# Swapping side chains on a minibinder for a tautomerase family protein

The target was a tautomerase family protein from Gammaproteobacteria.

Target sequence: MPNLTFYISENHSDKFKKLGDFTHKCSALCCEILGAEPKNVHIIFVDVKPGCGQPVYAELFYRLTTLRTHEVMENFMRELDFATQQASGLMPRIRCFGSPAEHLFARN

Starting minibinder sequence: MSEEESRKIFKETLKRVLGGLIEAGELKLSEEVLETAESDDRKSEEELAEAVERLLKENGFSEEEIKFYLKNLRFRVKQERRRAAAAQ

Predicted starting complex, target first:
Amino acid sequence: MPNLTFYISENHSDKFKKLGDFTHKCSALCCEILGAEPKNVHIIFVDVKPGCGQPVYAELFYRLTTLRTHEVMENFMRELDFATQQASGLMPRIRCFGSPAEHLFARN
Amino acid sequence: MSEEESRKIFKETLKRVLGGLIEAGELKLSEEVLETAESDDRKSEEELAEAVERLLKENGFSEEEIKFYLKNLRFRVKQERRRAAAAQ
């Protein structure tokens, strides 16, 4: 954790032409803004059939810490929004869900 | 980008970082905070970062916390400057 998942409408997946570069940028945002260790960052891209809403949905699950204040998370979302629009030309819906460490159970 | 615009970006980002700490209850608004946020336009980026470090130390932040916020500040400034340059 952080776990960052992009749900991308299959009708727009061709808009992410340099996915490796985009992945690297998103990982840097997690490390530099959220203070994540590189080995703990997981980024997944999922092609989906659109029902309704924006063609790109970015979902972050992360551990709450005292360092990850509301303002830090607002900055992360601002930078992710910008990076996604630069990579794809699409405005993402972004939602971040924080959990206290005592509510997180992990294996591997 | 002009030096004036670059410095404005740094100072605005600095205000946001300090404002975020106040909002979170980690830092009390004080005359020292205001002086740091409104620092002399002639100060270098390094001098401003040193002022933030001193402010946070005086307000009880640990070395690890200070490193985090200084790293965060510098990275955010870099991203804001890149964004401003791309808008030309």

All structures and outcomes here were computed rather than measured, with each swap judged by how a structure prediction model rated the interface.

## 1. Q79M

Each design was compared with the best one so far, the template, which at first was the starting sequence. Q79, on binder helix 4, hydrogen-bonded to target K25 and rested against target E79. Swapping it for methionine left predicted binding about the same, so the template stayed.

Methionine kept the contact with target E79 but lost the hydrogen bond, which suggests that this bond contributed little on its own.

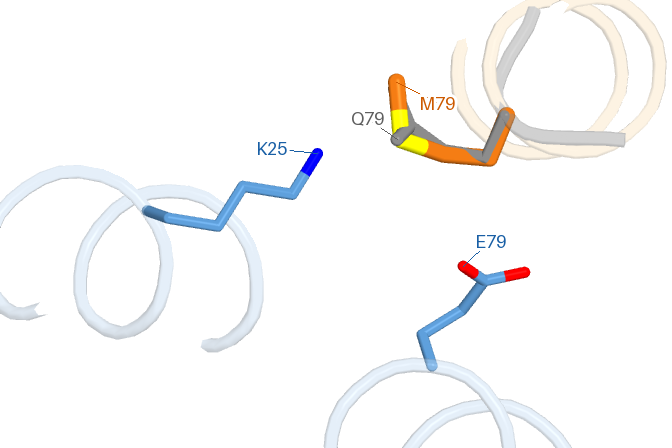
Q79M beside target K25 and E79, with the old side chain in gray, the new one in orange and target residues in blue. These views use one predicted model apiece and draw its polar contacts as dashes; only those that persist from model to model count as bonds in the text.

## 2. E65H

Near the start of helix 4, binder E65 lay against target L67. With histidine in its place, the design was predicted to bind worse, and glutamate stayed.

The model could not place this variant with confidence. A rigid ring may have fitted beside the target's leucine less easily than glutamate's flexible chain.

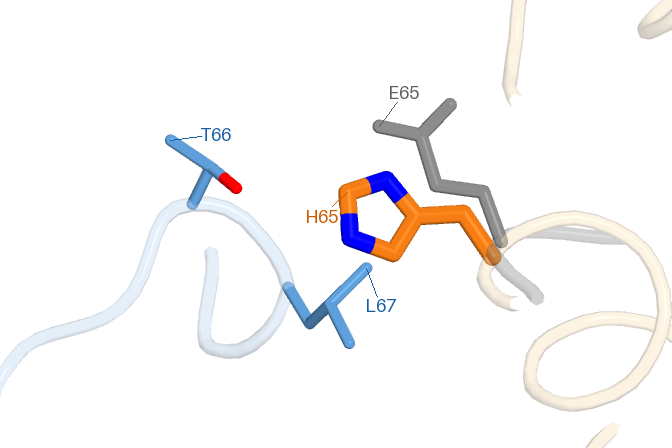
E65H laid onto the template's pose, with target T66 and L67.

## 3. F68L

Leucine replaced binder F68, whose ring reached from helix 4 to the target loop residues G35 and L67. The predicted effect was negative, and the swap was dropped.

No reliable binding arrangement emerged to explain the result. Both side chains are hydrophobic, so the difference may have come from how leucine's particular shape fitted between these loops.

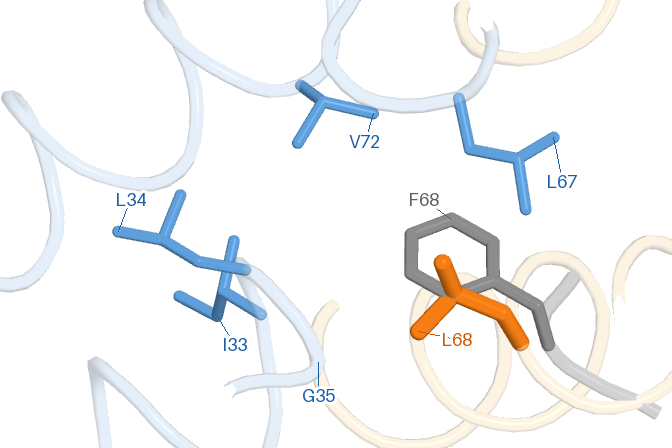
F68L with target I33, L34, G35, L67 and V72.

## 4. F68Y

This swap added a hydroxyl to the same binder ring that touched target G35 and L67. By the model, the tyrosine design was about as likely to bind as the template, which was retained.

However, the binder adopted a different pose, with Y68 against target L90 and hydrogen-bonded to the backbone of target M91. The similar outcome therefore did not show that tyrosine suited the original site.

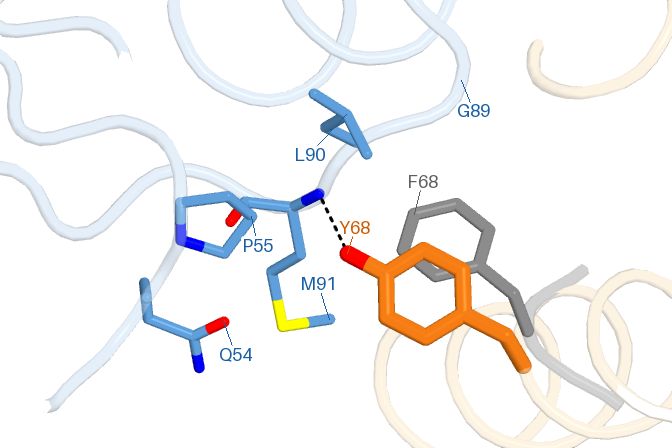
F68Y with the old binder laid onto the new pose, beside target Q54, P55, G89, L90 and M91.

## 5. F75Q

Midway along helix 4, binder F75 covered L29, E32 and I33 on a target helix. A glutamine here was expected to make a weaker binder, so phenylalanine remained.

The variant's position on the target was uncertain. Leucine and isoleucine offer a greasy surface, which a smaller, polar amide probably covered less well than an aromatic ring.

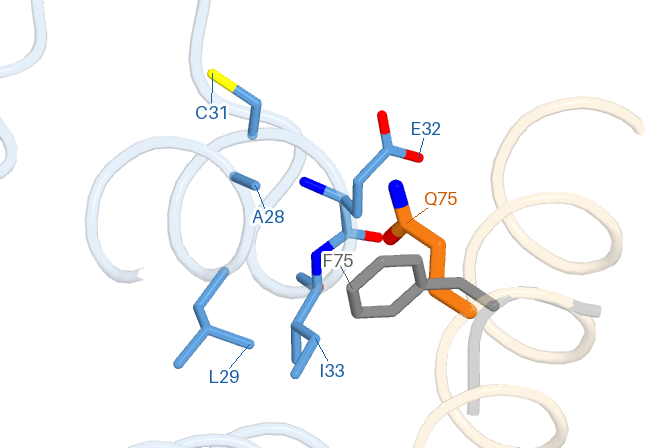
F75Q laid onto the template's pose, with target A28, L29, C31, E32 and I33.

## 6. F68K

Binder F68, still nestled against target G35 and L67, became lysine. The model rated this design less likely to bind, and it was set aside.

There was no dependable pose to inspect. A plausible cost was moving a charged amine out of water and into a largely nonpolar patch.

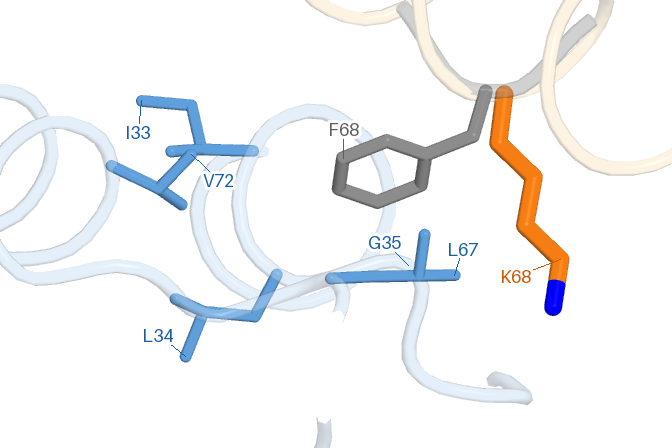
F68K overlaid on the template's pose, with target I33, L34, G35, L67 and V72.

## 7. E23R

On binder helix 1, E23 only grazed target H70. Reversing its charge with arginine had a negative predicted effect, leaving the template unchanged.

The model did not settle on a convincing complex. Glutamate may have been a better partner for the target's histidine, or the added positive charge may have disturbed the binder itself, but so faint a contact could not establish the cause.

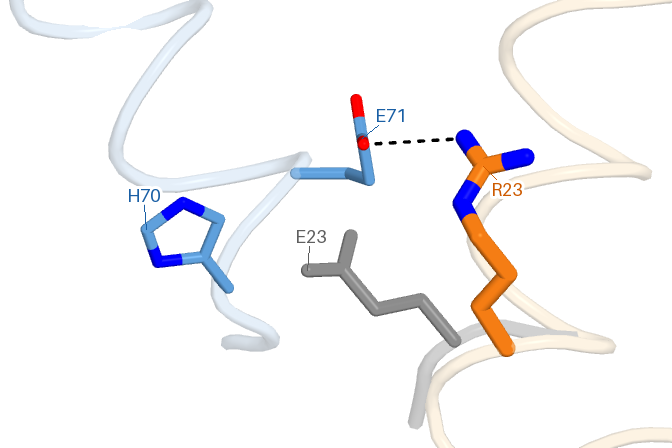
E23R near target H70 and E71.

## 8. Y69I

Y69, on binder helix 4, leaned on target L67 and was swapped for isoleucine. This design was predicted to bind far better and became the template.

I69 touched the same leucine. Nearby, binder K71 went from a salt bridge with target E32 to simple packing against it. A compact aliphatic side chain may have let the helix sit more comfortably against the target loop than bulky tyrosine did, though the contacts alone did not explain so large a gain.

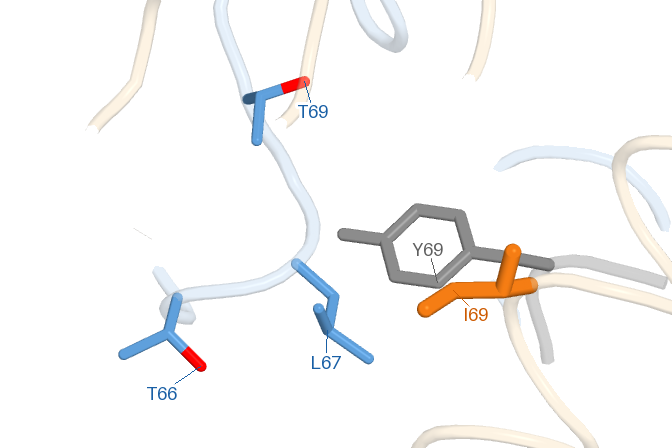
Y69I with target T66, L67 and T69.

## 9. A24H

The methyl group of A24, at the end of binder helix 1, sat against target T69. With histidine there, the design was expected to be a much weaker binder than the Y69I template, and alanine was kept.

Histidine still touched target T69 and added a hydrogen bond to the backbone of target T66. Fitting a large polar ring into this spot presumably cost more than the bond returned.

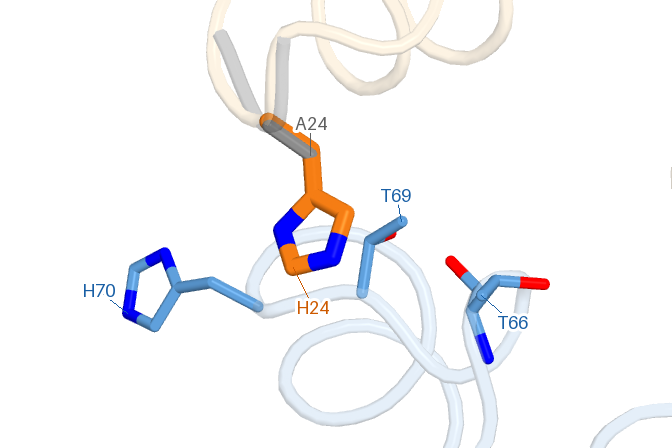
A24H with target T66, T69 and H70.

## 10. A24E

Glutamate was next to replace binder A24 at its contact with target T69. The predicted effect was strongly negative, so the template held.

E24 lay against target T69 and H70 and hydrogen-bonded to the latter's backbone. Elsewhere, binder R16 came close to target R78, pairing positive charges. As with histidine, extra contacts accompanied a poorer prediction, suggesting that this position suited a small, nonpolar side chain.

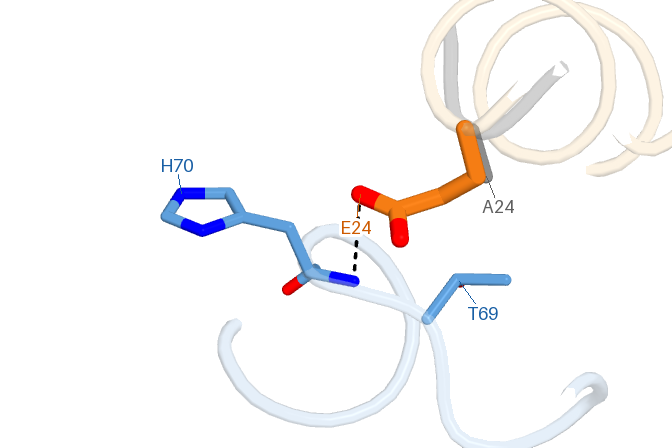
A24E beside target T69 and H70.

## 11. E26L

In the loop after binder helix 1, E26 rested on target T66. Swapping it for leucine made the design more likely to bind, by the model, and E26L joined Y69I in the template.

Leucine touched the same threonine. It probably offered a better surface for threonine's methyl group while avoiding the cost of partly shielding a charge from water.

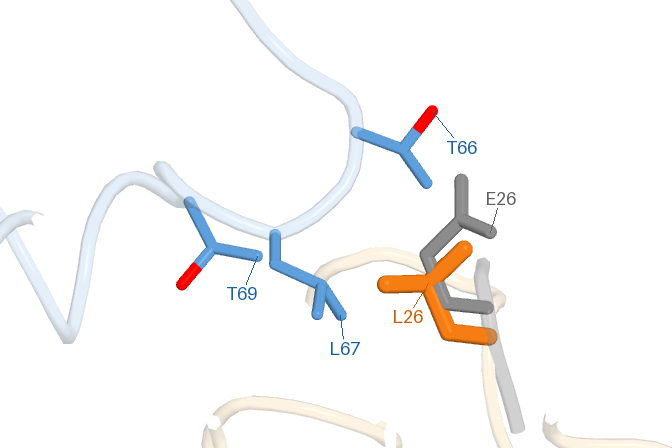
E26L with target T66, L67 and T69.

## 12. G20Y

Binder G20, on helix 1, made only a glancing contact with target E71. The design with tyrosine there was predicted to bind worse and was not carried forward.

Tyrosine pressed against target E71, binder F68 reached target V72, and binder Q79 hydrogen-bonded to target E79. Meanwhile, binder E80 lost both its salt bridge to target R78 and its unfavorable closeness to target E79, and binder R83 left target F82. The bulky ring may have tilted the binder, loosening the far end of helix 4.

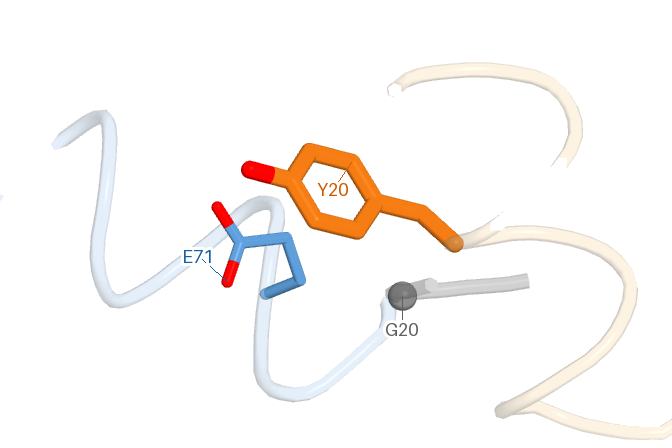
G20Y beside target E71.

## 13. E58K

E58, on binder helix 3, had no lasting contact with the target. Changing it to lysine had an essentially neutral predicted effect, and the template kept glutamate.

Lysine did not engage the target either. The position was probably too far from the interface for even a charge reversal to matter.

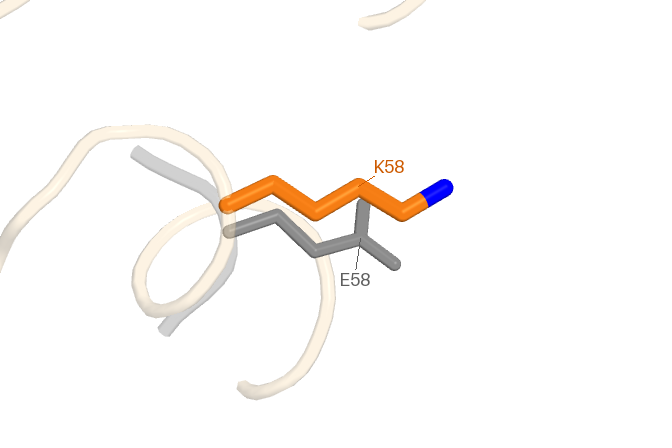
E58K, with no target residue close enough to be drawn.

## 14. I69L

In the current template, binder I69 only brushed target L67. Its isomer leucine was expected to give neither a stronger nor a weaker binder, so isoleucine stayed.

L69 made fuller contact with target L67 without any clear benefit. This suggests that the earlier gain came from replacing tyrosine with a smaller aliphatic residue, whatever its branching.

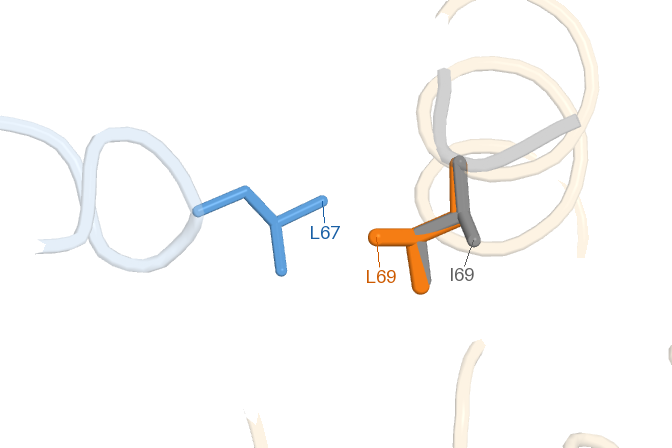
I69L beside target L67.

## 15. F68R

By now, binder F68 touched target L34 as well as G35 and L67. Arginine in its place left the design far less likely to bind, by the model, and was rejected.

The prediction gave no trustworthy placement. Together with the lysine result, this pointed to a nonpolar patch that accommodated long, positively charged side chains poorly.

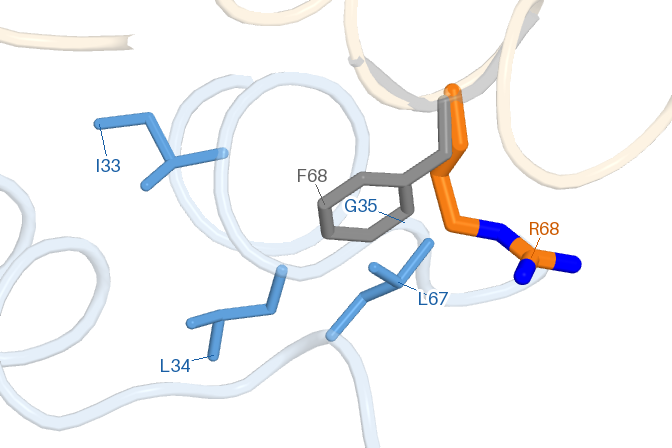
F68R laid onto the template's pose, with target I33, L34, G35 and L67.

## 16. F68V

Valine then replaced the binder's F68 ring against target L34, G35 and L67. The design was predicted to bind about as well as the template, which kept phenylalanine.

Of those contacts, valine retained only target L67, so an aromatic ring was apparently not essential. Size alone could not explain why leucine had fared worse. Valine's shape may have mattered, or the intervening Y69I and E26L swaps may have made the interface more forgiving.

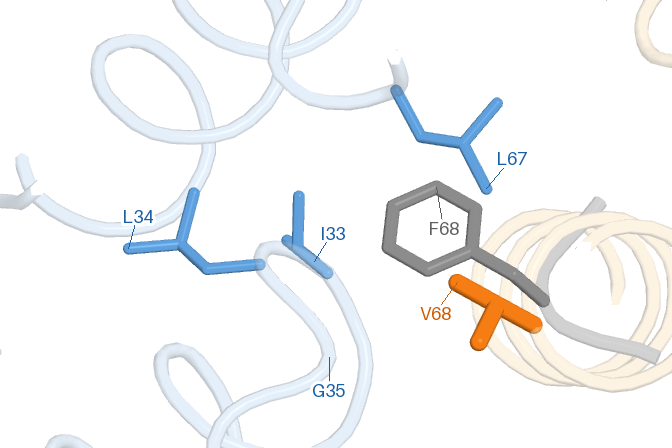
F68V with target I33, L34, G35 and L67.

## 17. V17I

V17, on binder helix 1, was just within reach of target E71. Lengthening it to isoleucine had a positive predicted effect, and this design became the template.

I17 itself still hardly met target E71, but binder F68 gained contact with target V72, and binder N72 added a hydrogen bond to the backbone of target E32. The extra carbon may have acted indirectly, adjusting the binder's internal packing so that helix 4 sat more snugly.

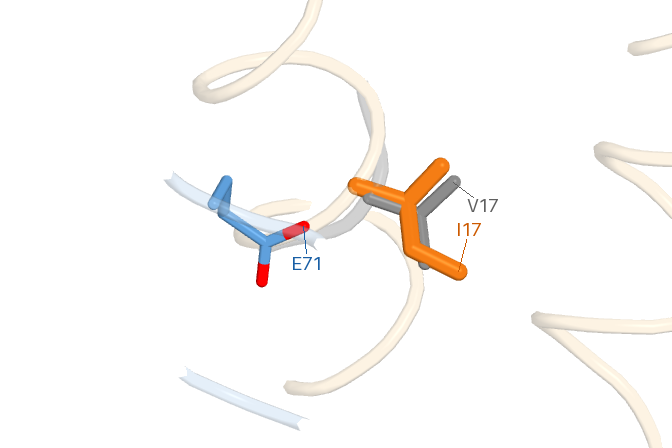
V17I near target E71.

## 18. T13I

A turn earlier on helix 1, binder T13 made no consistent contact with the target. Isoleucine there left the modelled likelihood of binding about unchanged and was not adopted.

I13 also stayed clear of the target. Simply making this helix more hydrophobic did not appear to help.

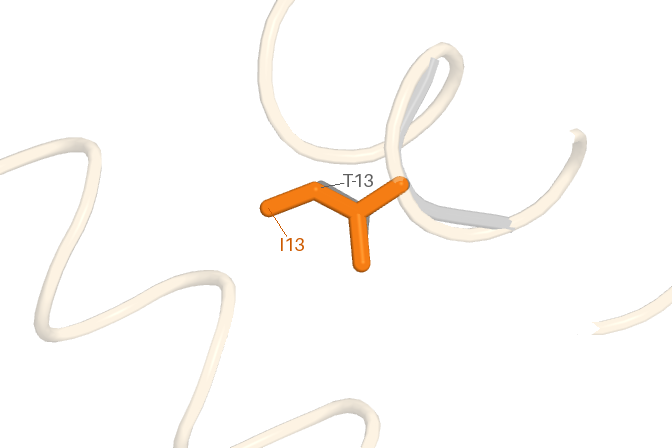
T13I, with no target residue near enough to show.

## 19. R76K

Binder R76, on helix 4, formed a salt bridge with target E71 and lay along target N75. The lysine version was expected to be a weaker binder, so arginine remained.

Lysine touched and hydrogen-bonded to target N75, but it lost the salt bridge and sat near the positive target R78. Binder Q79 also lost its hydrogen bond to target K25. Arginine's longer reach probably put the charge where the target could best use it.

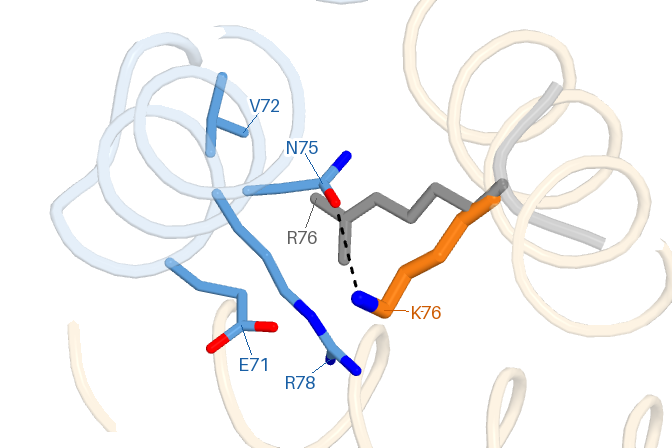
R76K with target E71, V72, N75 and R78.

## The best design

Design 17, carrying Y69I, E26L and V17I, was the best overall. It was predicted to bind far better than the starting sequence, with a confidently modelled interface.

Final sequence: MSEEESRKIFKETLKRILGGLIEAGLLKLSEEVLETAESDDRKSEEELAEAVERLLKENGFSEEEIKFILKNLRFRVKQERRRAAAAQ

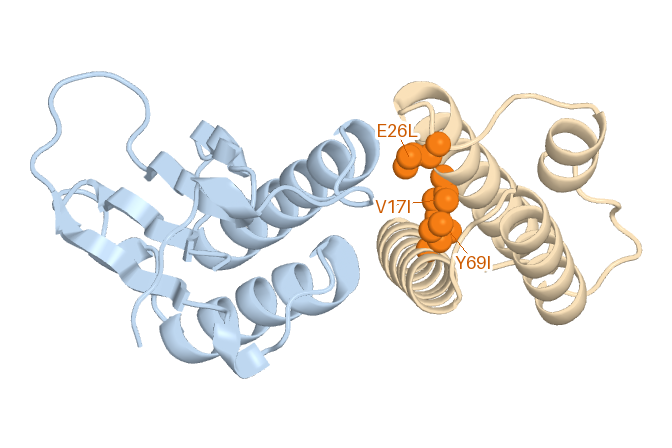
The final complex, with the target in pale blue, the binder in pale orange and the side chains from V17I, E26L and Y69I as orange spheres.

## What this target wants from a binder

The predictions favored an interface carried by binder helix 4, with hydrophobic side chains at its center. F75 covered target L29 and I33, while isoleucine or leucine at binder position 69 suited target L67. Binder F68 spanned target L34, G35, L67 and V72, and valine was tolerated there in a later template. Around them, binder N72 bonded to the target's backbone, E65 was preferred to histidine, and R76 reached target E71 where lysine did not. Binder E80 and R83 formed salt bridges with target R78 and E79, though neither was swapped.

On helix 1 and the following loop, the model favored isoleucine at binder position 17, small residues at 20 and 24, glutamate at 23, which hydrogen-bonded to target H70 in the final complex, and leucine at 26 against target T66.

The predictions argued against positive charge at binder positions 23 and 68, a polar amide at 75, tyrosine at 69, and bulk at 20 or 24. They also gave no reason to chase contacts for their own sake, since each retained swap placed an aliphatic side chain beside a target residue that its position already touched.